Biochemist: The starting design is a 64-residue minibinder against a polymerase nucleotidyl transferase domain-containing protein from Synechococcales.

Target: MASVQEIRQRLRGQRIETLRSSIEPLLAGKAGAEVWLFGSLARGDWDARSDVDLLAVAPDQSAADQLAEALLGACLADDVIGISQGSWLERQRGDDPWWRGICRDAIRLQPLQRP

Starting binder: NPPIVSVAEEREMDVRYLEDALREMEERGLTDTEKYKELKRMFEDAKEAFEEAKRRRAERRARR

Co-folded model of the target and the binder:
């Protein structure tokens, strides 16, 4: 019989795997687009009530906002932040404590492509 | 491609998994354990999260 921690890890893993496969159609044909998971689900300290928090990264802010709206419209996340690639790089190098936390924990959700 | 699985469906999967785990413990007479109490709490939280996710999905689809 699995422990509470093993059950928690299984639910987290399943959610991440399902999320990867679900975003694949929304990323198809969008060069430079990325989706990253952050927050408690990415850290592994989540529970069943935790939000699904995503970053939608694209070559410019307008494309990032469009990807974020697509993710929200498909109901794949509770919150999505659209951010350009340039801004994402700046946040990764910056000192803002909130962004440092996100960058520390973020998981890239690029699913493996199959031939 | 597999169908898109929304947050609501993810929450429902959590509910189903936790429900099965609790049922197994009940069949084994393990309801007076800290594990059962924690899983029961997780199950109740998952049900609430599922209802909220359904509401958010309905609101978002209605905005079209």
């Amino acid at each position: 019989m699995a422990s509470v921690q093993e059950i928690r890890q299984r639910l987290r893993g399943q959610r991440i795997e399902t999320l990867r496969s679900s975003i694949e159609p929304l990323l198809a044909g969008k060069a430079g687009a990325e989706v990253w998971l952050f927050g408690s689900l990415a850290r592994g300290d989540w529970d069943a009530r935790s939000d699904v928090d995503l970053l939608a990264v694209a070559p410019d802010q307008s494309a990032a906002d469009q990807l974020a709206e697509a993710l929200l419209g498909a109901c794949l996340a509770d919150d999505v932040i659209g951010i350009s690639q340039g801004s994402w790089l700046e946040r990764q190098r910056g000192d803002d404590p909130w962004w440092r936390g996100i960058c520390r924990d973020a998981i890239r959700l690029q699913p493996l492509q199959r031939p | 491609n597999p169908p898109i699985v929304s947050v609501a469906e993810e929450r429902e999967m959590d509910v189903r998994y936790l429900e099965d785990a609790l049922r197994e413990m009940e069949e084994r007479g393990l309801t007076d354990t800290e594990k059962y109490k924690e899983l029961k709490r997780m199950f109740e939280d998952a049900k609430e999260a599922f209802e909220e996710a359904k509401r958010r999905r309905a609101e978002r689809r209605a905005r079209r």

How does it sit?

Structural biologist: Every structure and binding outcome here comes from computational prediction, with nothing measured. The binder lays two helices and an opening loop against the target. Its V7 nestles among target V52, L76 and A77, while its Y17, L18 and L39 cover target V4, I7 and L11. Salt bridges link the binder to target R8, R15, R49, D51 and D78. Each round is compared with the current lead, initially this design.

Biochemist: The first round mutates R to K at position 56. What happens?

Structural biologist: Binder R56 forms salt bridges with target D51 and D78. With lysine, predicted affinity is about the same, so the starting design stays. K56 keeps only the D78 bridge, and binder E10 gains a hydrogen bond to target T18. Reaching both aspartates appears unnecessary.

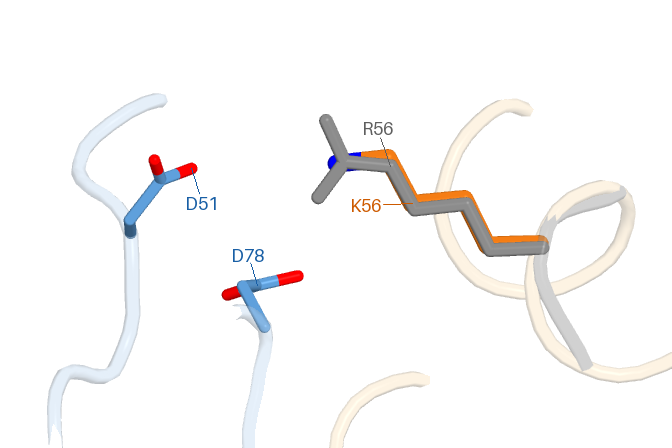
R to K at position 56 near target D51 and D78, with the old side chain gray, the new one orange and target residues blue. Each close-up shows one of several predicted models, with close polar atoms joined by dashes; a bond that most other predictions lack is treated as absent in the text.

Biochemist: What about D to E at position 45?

Structural biologist: Binder D45 rests against target R49 and pairs with its charge. The modelled interface holds level, and the mutation is set aside. The longer E45 only grazes target A48 and R49, while binder A49 gains contact with A48, perhaps offsetting the lost bridge.

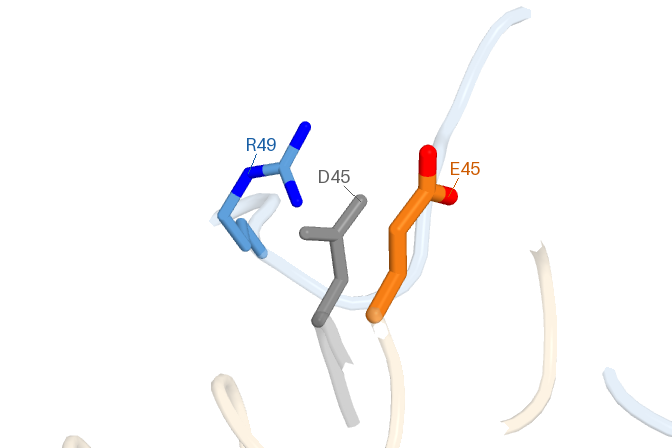
D to E at position 45, beside target R49.

Biochemist: Round three combines R to I at position 11 with A to V at position 46.

Structural biologist: Binder R11 bridges to target D78 and hydrogen-bonds to the S50 backbone, close to the like charge of target R15. Binder A46 brushes target A48. Predicted affinity falls sharply, and the pair is dropped. No reliable pose emerges. Isoleucine cannot make arginine's polar contacts and valine may crowd its site, but either could be responsible.

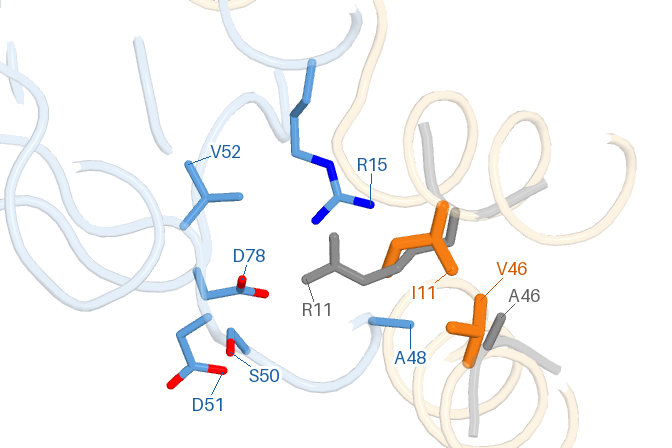
R to I at position 11 and A to V at position 46, laid onto the earlier pose near target R15, A48, S50 and D78.

Biochemist: And R to K at position 11 with M to Y at position 42?

Structural biologist: Binder R11 has those same partners, and M42 lies against target R8. Predicted binding hardly moves, so neither is kept. K11 hydrogen-bonds to the target backbone at A48 and S50 but lacks the D78 bridge. Y42 reaches target R8, D47 and A48. Elsewhere, binder M13 loses target Q14 and binder E38 loses its bridge to R8, so gains and losses may cancel.

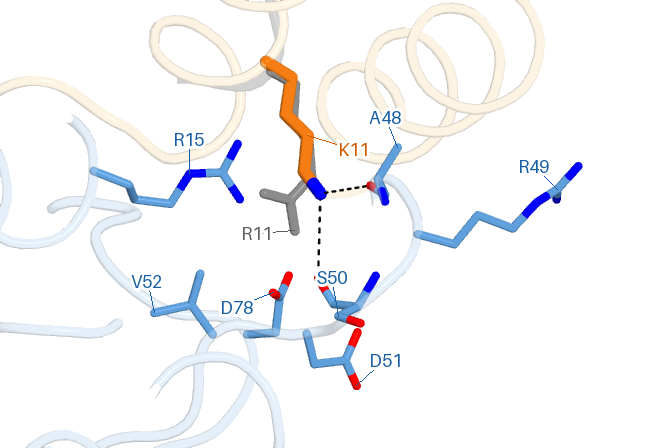
R to K at position 11, near target R15, A48, S50 and D78.

Biochemist: Round five is A to S at position 46.

Structural biologist: Binder A46 makes only glancing contact with target A48. The modelled interface improves, and this becomes the current lead. Serine touches A48 just as lightly, so the contacts do not explain the gain.

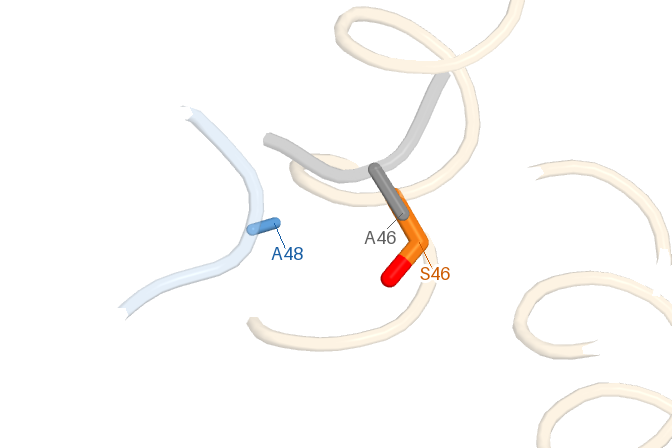
A to S at position 46, beside target A48.

Biochemist: How does I to F at position 4 fare?

Structural biologist: In the current lead, I4 in the opening loop sits against target P25 and L76. The mutation is predicted to diminish binding, so isoleucine stays. F4 finds no stable contact. Although both residues are hydrophobic, a rigid ring probably fits this patch less well than a compact branched chain.

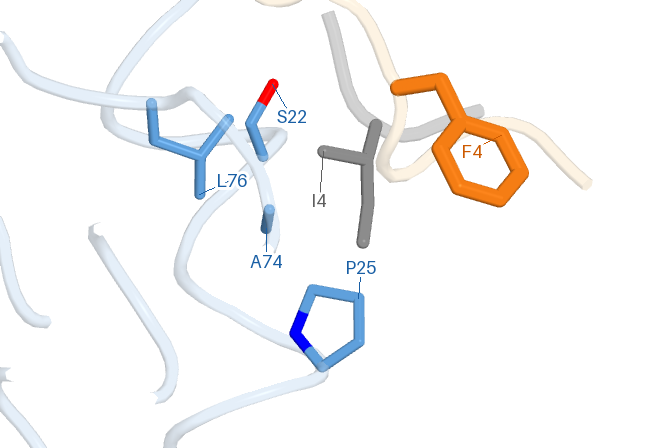
I to F at position 4, near target P25 and L76.

Biochemist: Round seven changes E to Q at position 10.

Structural biologist: Binder E10, in the first helix, now leans on target T18, without the R15 bridge seen at the start. Predicted affinity rises, and glutamine is carried forward. Q10 lies against target R15 and L19, though binder Y17 loses target R10. A neutral amide may be easier to bury beside a leucine than a carboxylate is.

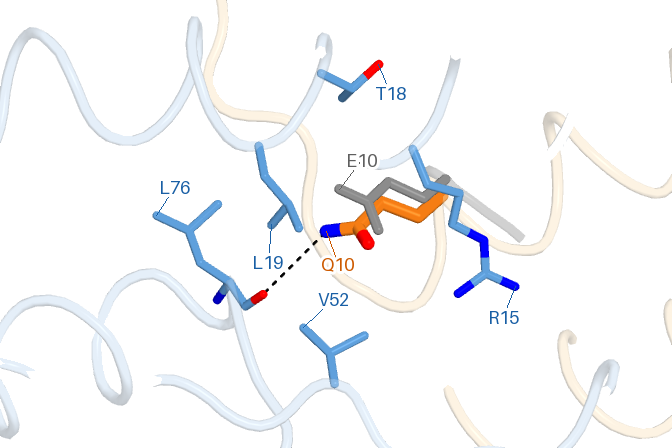
E to Q at position 10, near target R15, T18 and L19.

Biochemist: What does R to K at position 11 do alone?

Structural biologist: Here binder R11 hydrogen-bonds to the target's S50 backbone, still close to target R15. Lysine is predicted to boost binding and joins the current lead. K11 only skims target R15, A48 and S50. Binder I4 and Y17 regain target P25 and R10, respectively, while some packing against target V4 and R49 is lost. Less repulsion from R15 may explain the gain. In round four, with different accompanying residues, lysine stays near that charge and brings no net benefit.

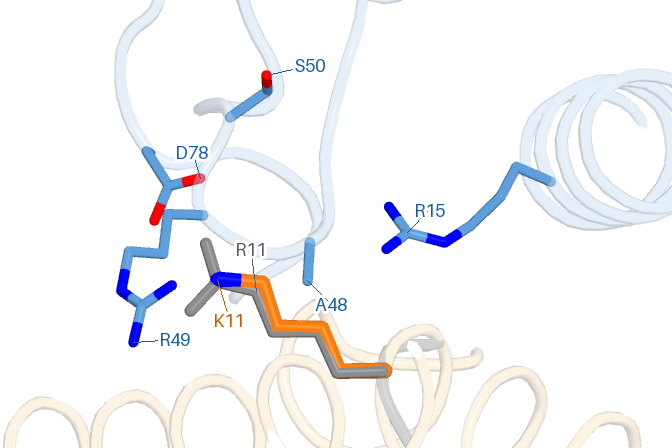
R to K at position 11, near target R15, A48 and S50.

Biochemist: Round nine is S to W at position 6.

Structural biologist: Binder S6, just before the first helix, touches target C75. The modelled interface deteriorates, and serine stays. W6 still touches C75 and binder Q10 gains a hydrogen bond to the target's L76 backbone, but binder I4, V7 and Q10 lose target P25, V52 and R15, respectively. The bulky ring probably displaces its neighbors.

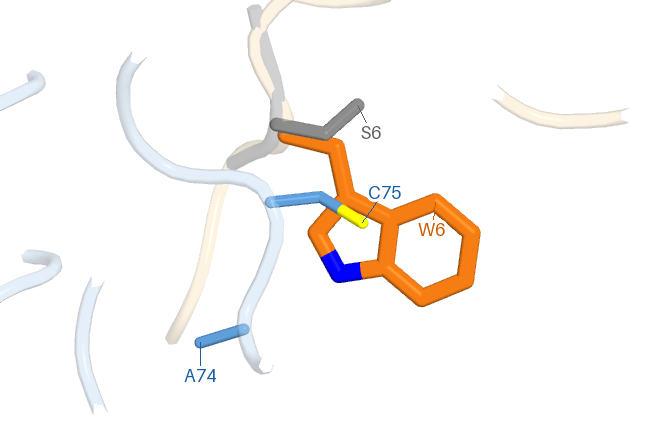
S to W at position 6, beside target A74 and C75.

Biochemist: What about K to R at position 11 with L to P at position 30?

Structural biologist: Binder K11 has only light contacts, and L30, in the loop between the helices, rests on target M1. Predicted affinity falls steeply, and both mutations are discarded. R11 recovers its bonds to target S50 and D78, along with its proximity to R15, while P30 has no lasting contact. Renewed repulsion and a loop constrained by proline could both contribute.

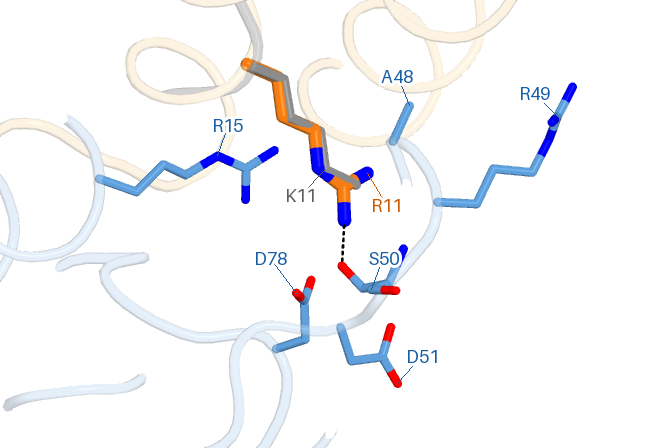
K to R at position 11, near target R15, S50 and D78.

Biochemist: Round eleven mutates A to W at position 49.

Structural biologist: Binder A49, in the second helix, sits against target A48. The modelled interface deteriorates severely, so alanine stays. The variant cannot be placed with confidence. Presumably a space that suits a methyl group cannot take an indole ring.

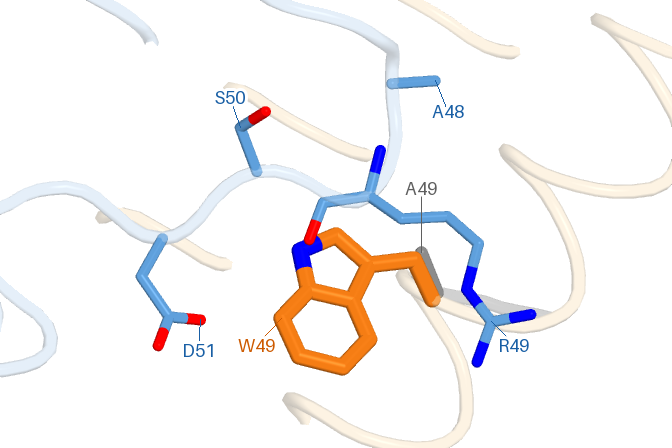
A to W at position 49, near target A48, R49, S50 and D51.

Biochemist: And Q to W at position 10 with K to R at position 11?

Structural biologist: Binder Q10 contacts target R15 and L19, while K11 skims the surface. The pair is predicted to diminish binding greatly and is dropped. W10 touches target R15 and V52, while binder V7 loses V52 and binder M13 loses target T18. R11 bonds to target A48, S50 and D78 but again approaches R15. Tryptophan may compete with V7 for room, though its effect cannot be separated from arginine's.

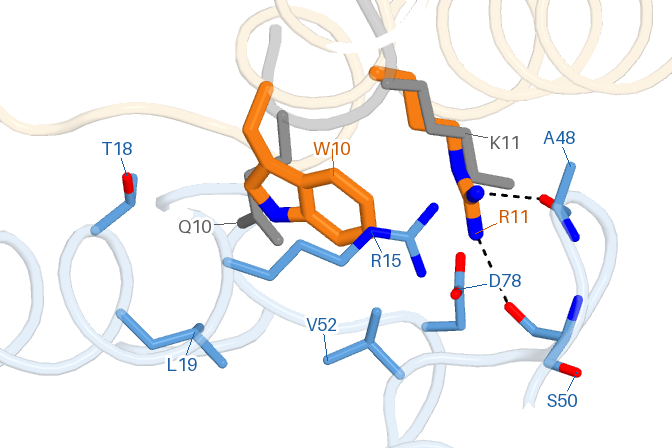
Q to W at position 10 and K to R at position 11, near target R15, L19, V52 and D78.

Biochemist: Round thirteen pairs L to F at position 18 with R to Q at position 28.

Structural biologist: Binder L18 meets target L11, and binder R28 meets target M1. Predicted affinity falls a long way, leaving the current lead in place. F18 still meets L11, but Q28 lets go of M1. Contacts also shift farther along, with losses at target Q14, L19 and P25, and binder K11 nears target R15. Either mutation might reseat the first helix.

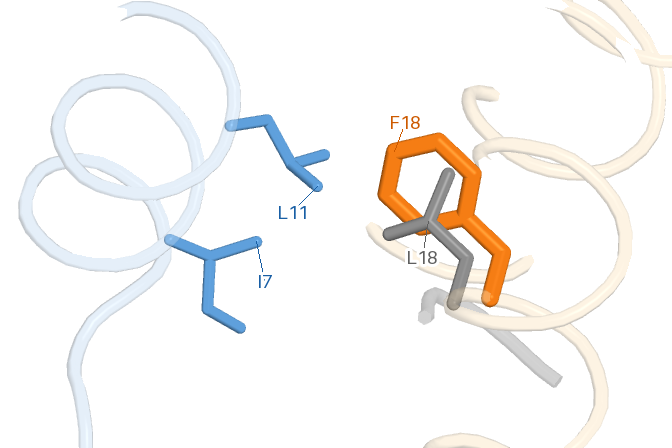
L to F at position 18, beside target I7 and L11.

Biochemist: What follows from I to L at position 4?

Structural biologist: Binder I4 lies against target P25 and L76. Predicted affinity is essentially unchanged, and isoleucine is retained. L4 merely brushes target A74 and binder V7 loses L76, but binder Q10 gains a hydrogen bond to that residue's backbone. Since leucine also gives up the original packing, phenylalanine's penalty may owe more to bulk than to lost contacts.

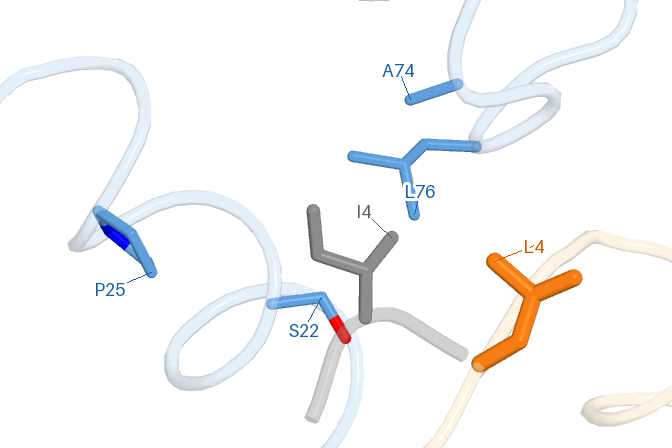
I to L at position 4, near target P25, A74 and L76.

Biochemist: Round fifteen has N to S at position 1 and K to M at position 35.

Structural biologist: Binder N1 has no settled partner, while K35 touches target M1 and hydrogen-bonds to the A2 backbone. The modelled interface is about as good as before, and neither is adopted. Binder S1 remains free, and M35 lies along target M1, A2 and S3, possibly replacing the hydrogen bond with packing.

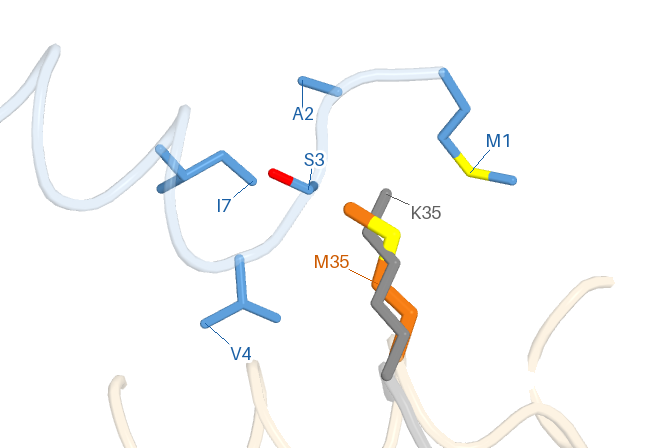
K to M at position 35, near target M1, A2 and S3.

Biochemist: How about M to Y at position 13 with D to F at position 14?

Structural biologist: Binder M13 contacts target Q14 and T18, and binder D14 touches target L11 and bridges to R15. The modelled interface deteriorates markedly, so both are rejected. Y13 keeps only Q14. F14 contacts target L11, R15 and W46 but cannot form the salt bridge. Depriving R15 of its acidic partner is a plausible cost, although tyrosine may share the blame.

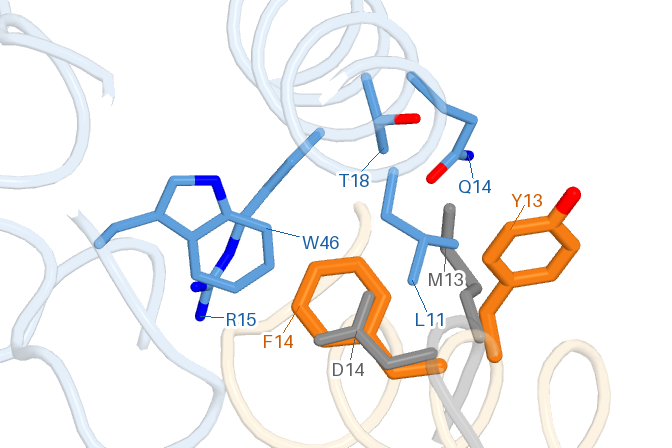
M to Y at position 13 and D to F at position 14, near target L11, Q14, R15 and W46.

Biochemist: Round seventeen combines P to N at position 3 with R to E at position 57.

Structural biologist: Binder P3 grazes target S22, and binder R57 rests on target C75. Together the mutations are predicted to boost binding, and both enter the current lead. N3 makes a backbone hydrogen bond with S22, and E57 keeps the C75 contact. Binder R60 and R61 now reach C75 too, and R64 reaches target G73. Glutamate may steady this arginine-rich helix end, while removing proline may free the loop, but neither effect is isolated.

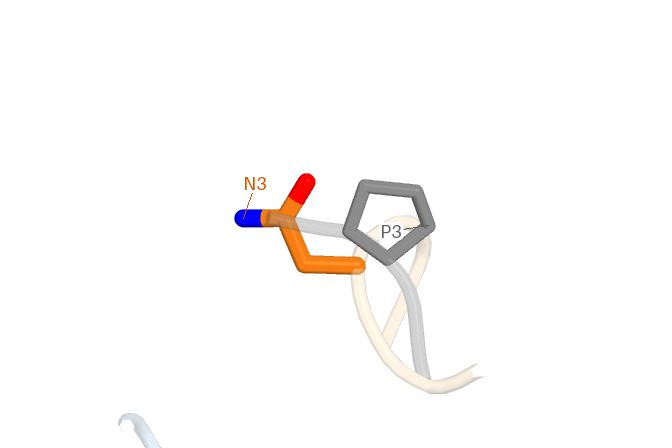
P to N at position 3, with no target residue close enough to draw.

Biochemist: And R to S at position 61?

Structural biologist: Binder R61 leans on target C75. Predicted affinity stays about level, and arginine remains. S61 has no persistent contact and binder R64 loses its packing against target G73, suggesting that these peripheral contacts contribute little.

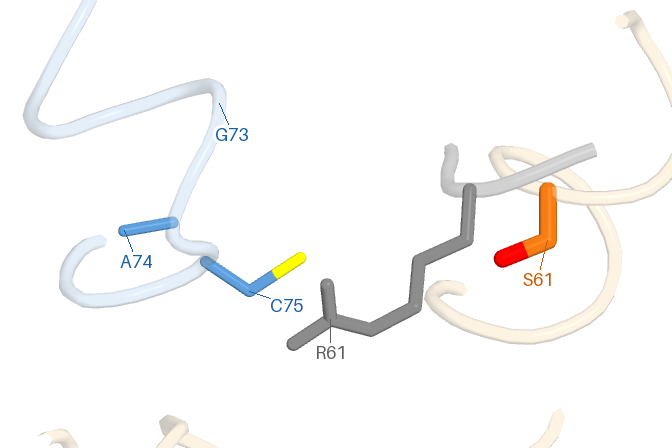
R to S at position 61, near target G73, A74 and C75.

Biochemist: Which design ranks best overall?

Structural biologist: The one from round seventeen, carrying P to N at position 3, E to Q at position 10, R to K at position 11, A to S at position 46 and R to E at position 57. Its modelled interface is confident and far better than the starting one.

Its sequence is: NPNIVSVAEQKEMDVRYLEDALREMEERGLTDTEKYKELKRMFEDSKEAFEEAKRREAERRARR

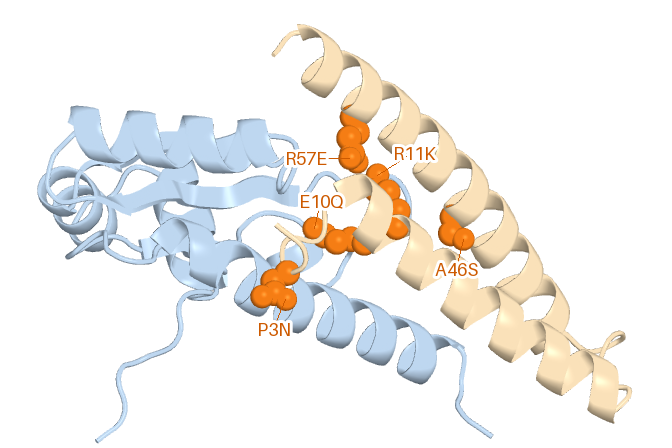
The whole final complex, with the target pale blue, the binder pale orange and side chains that differ from the start as orange spheres.

Biochemist: So what does this target want from a binder?

Structural biologist: The predictions favor coverage of two hydrophobic patches. Compact aliphatic residues at binder positions 4, 5 and 7 fit around target T18, P25, V52 and L76, supported by backbone hydrogen bonds with S22 and C75. Binder Y17, L18 and L39 cover target V4, I7 and L11, while binder M25, R28 and L30 surround target M1.

Near target R15, they favor neutral glutamine at binder position 10, lysine over arginine at 11 in that setting, and a retained aspartate at 14. Near target A48, they favor small side chains, with serine at 46 and alanine at 49. Binder D45 and E48 complement target R49, and either arginine or lysine at 56 pairs with target D78. Binder N3 and E57 are favored together.

The predictions argue against large aromatics at positions 4, 6 and especially 49. Aromatics at 10, 13, 14 and 18, isoleucine at 11, glutamine at 28, proline at 30 and valine at 46 also warrant caution, though each is seen only alongside another mutation.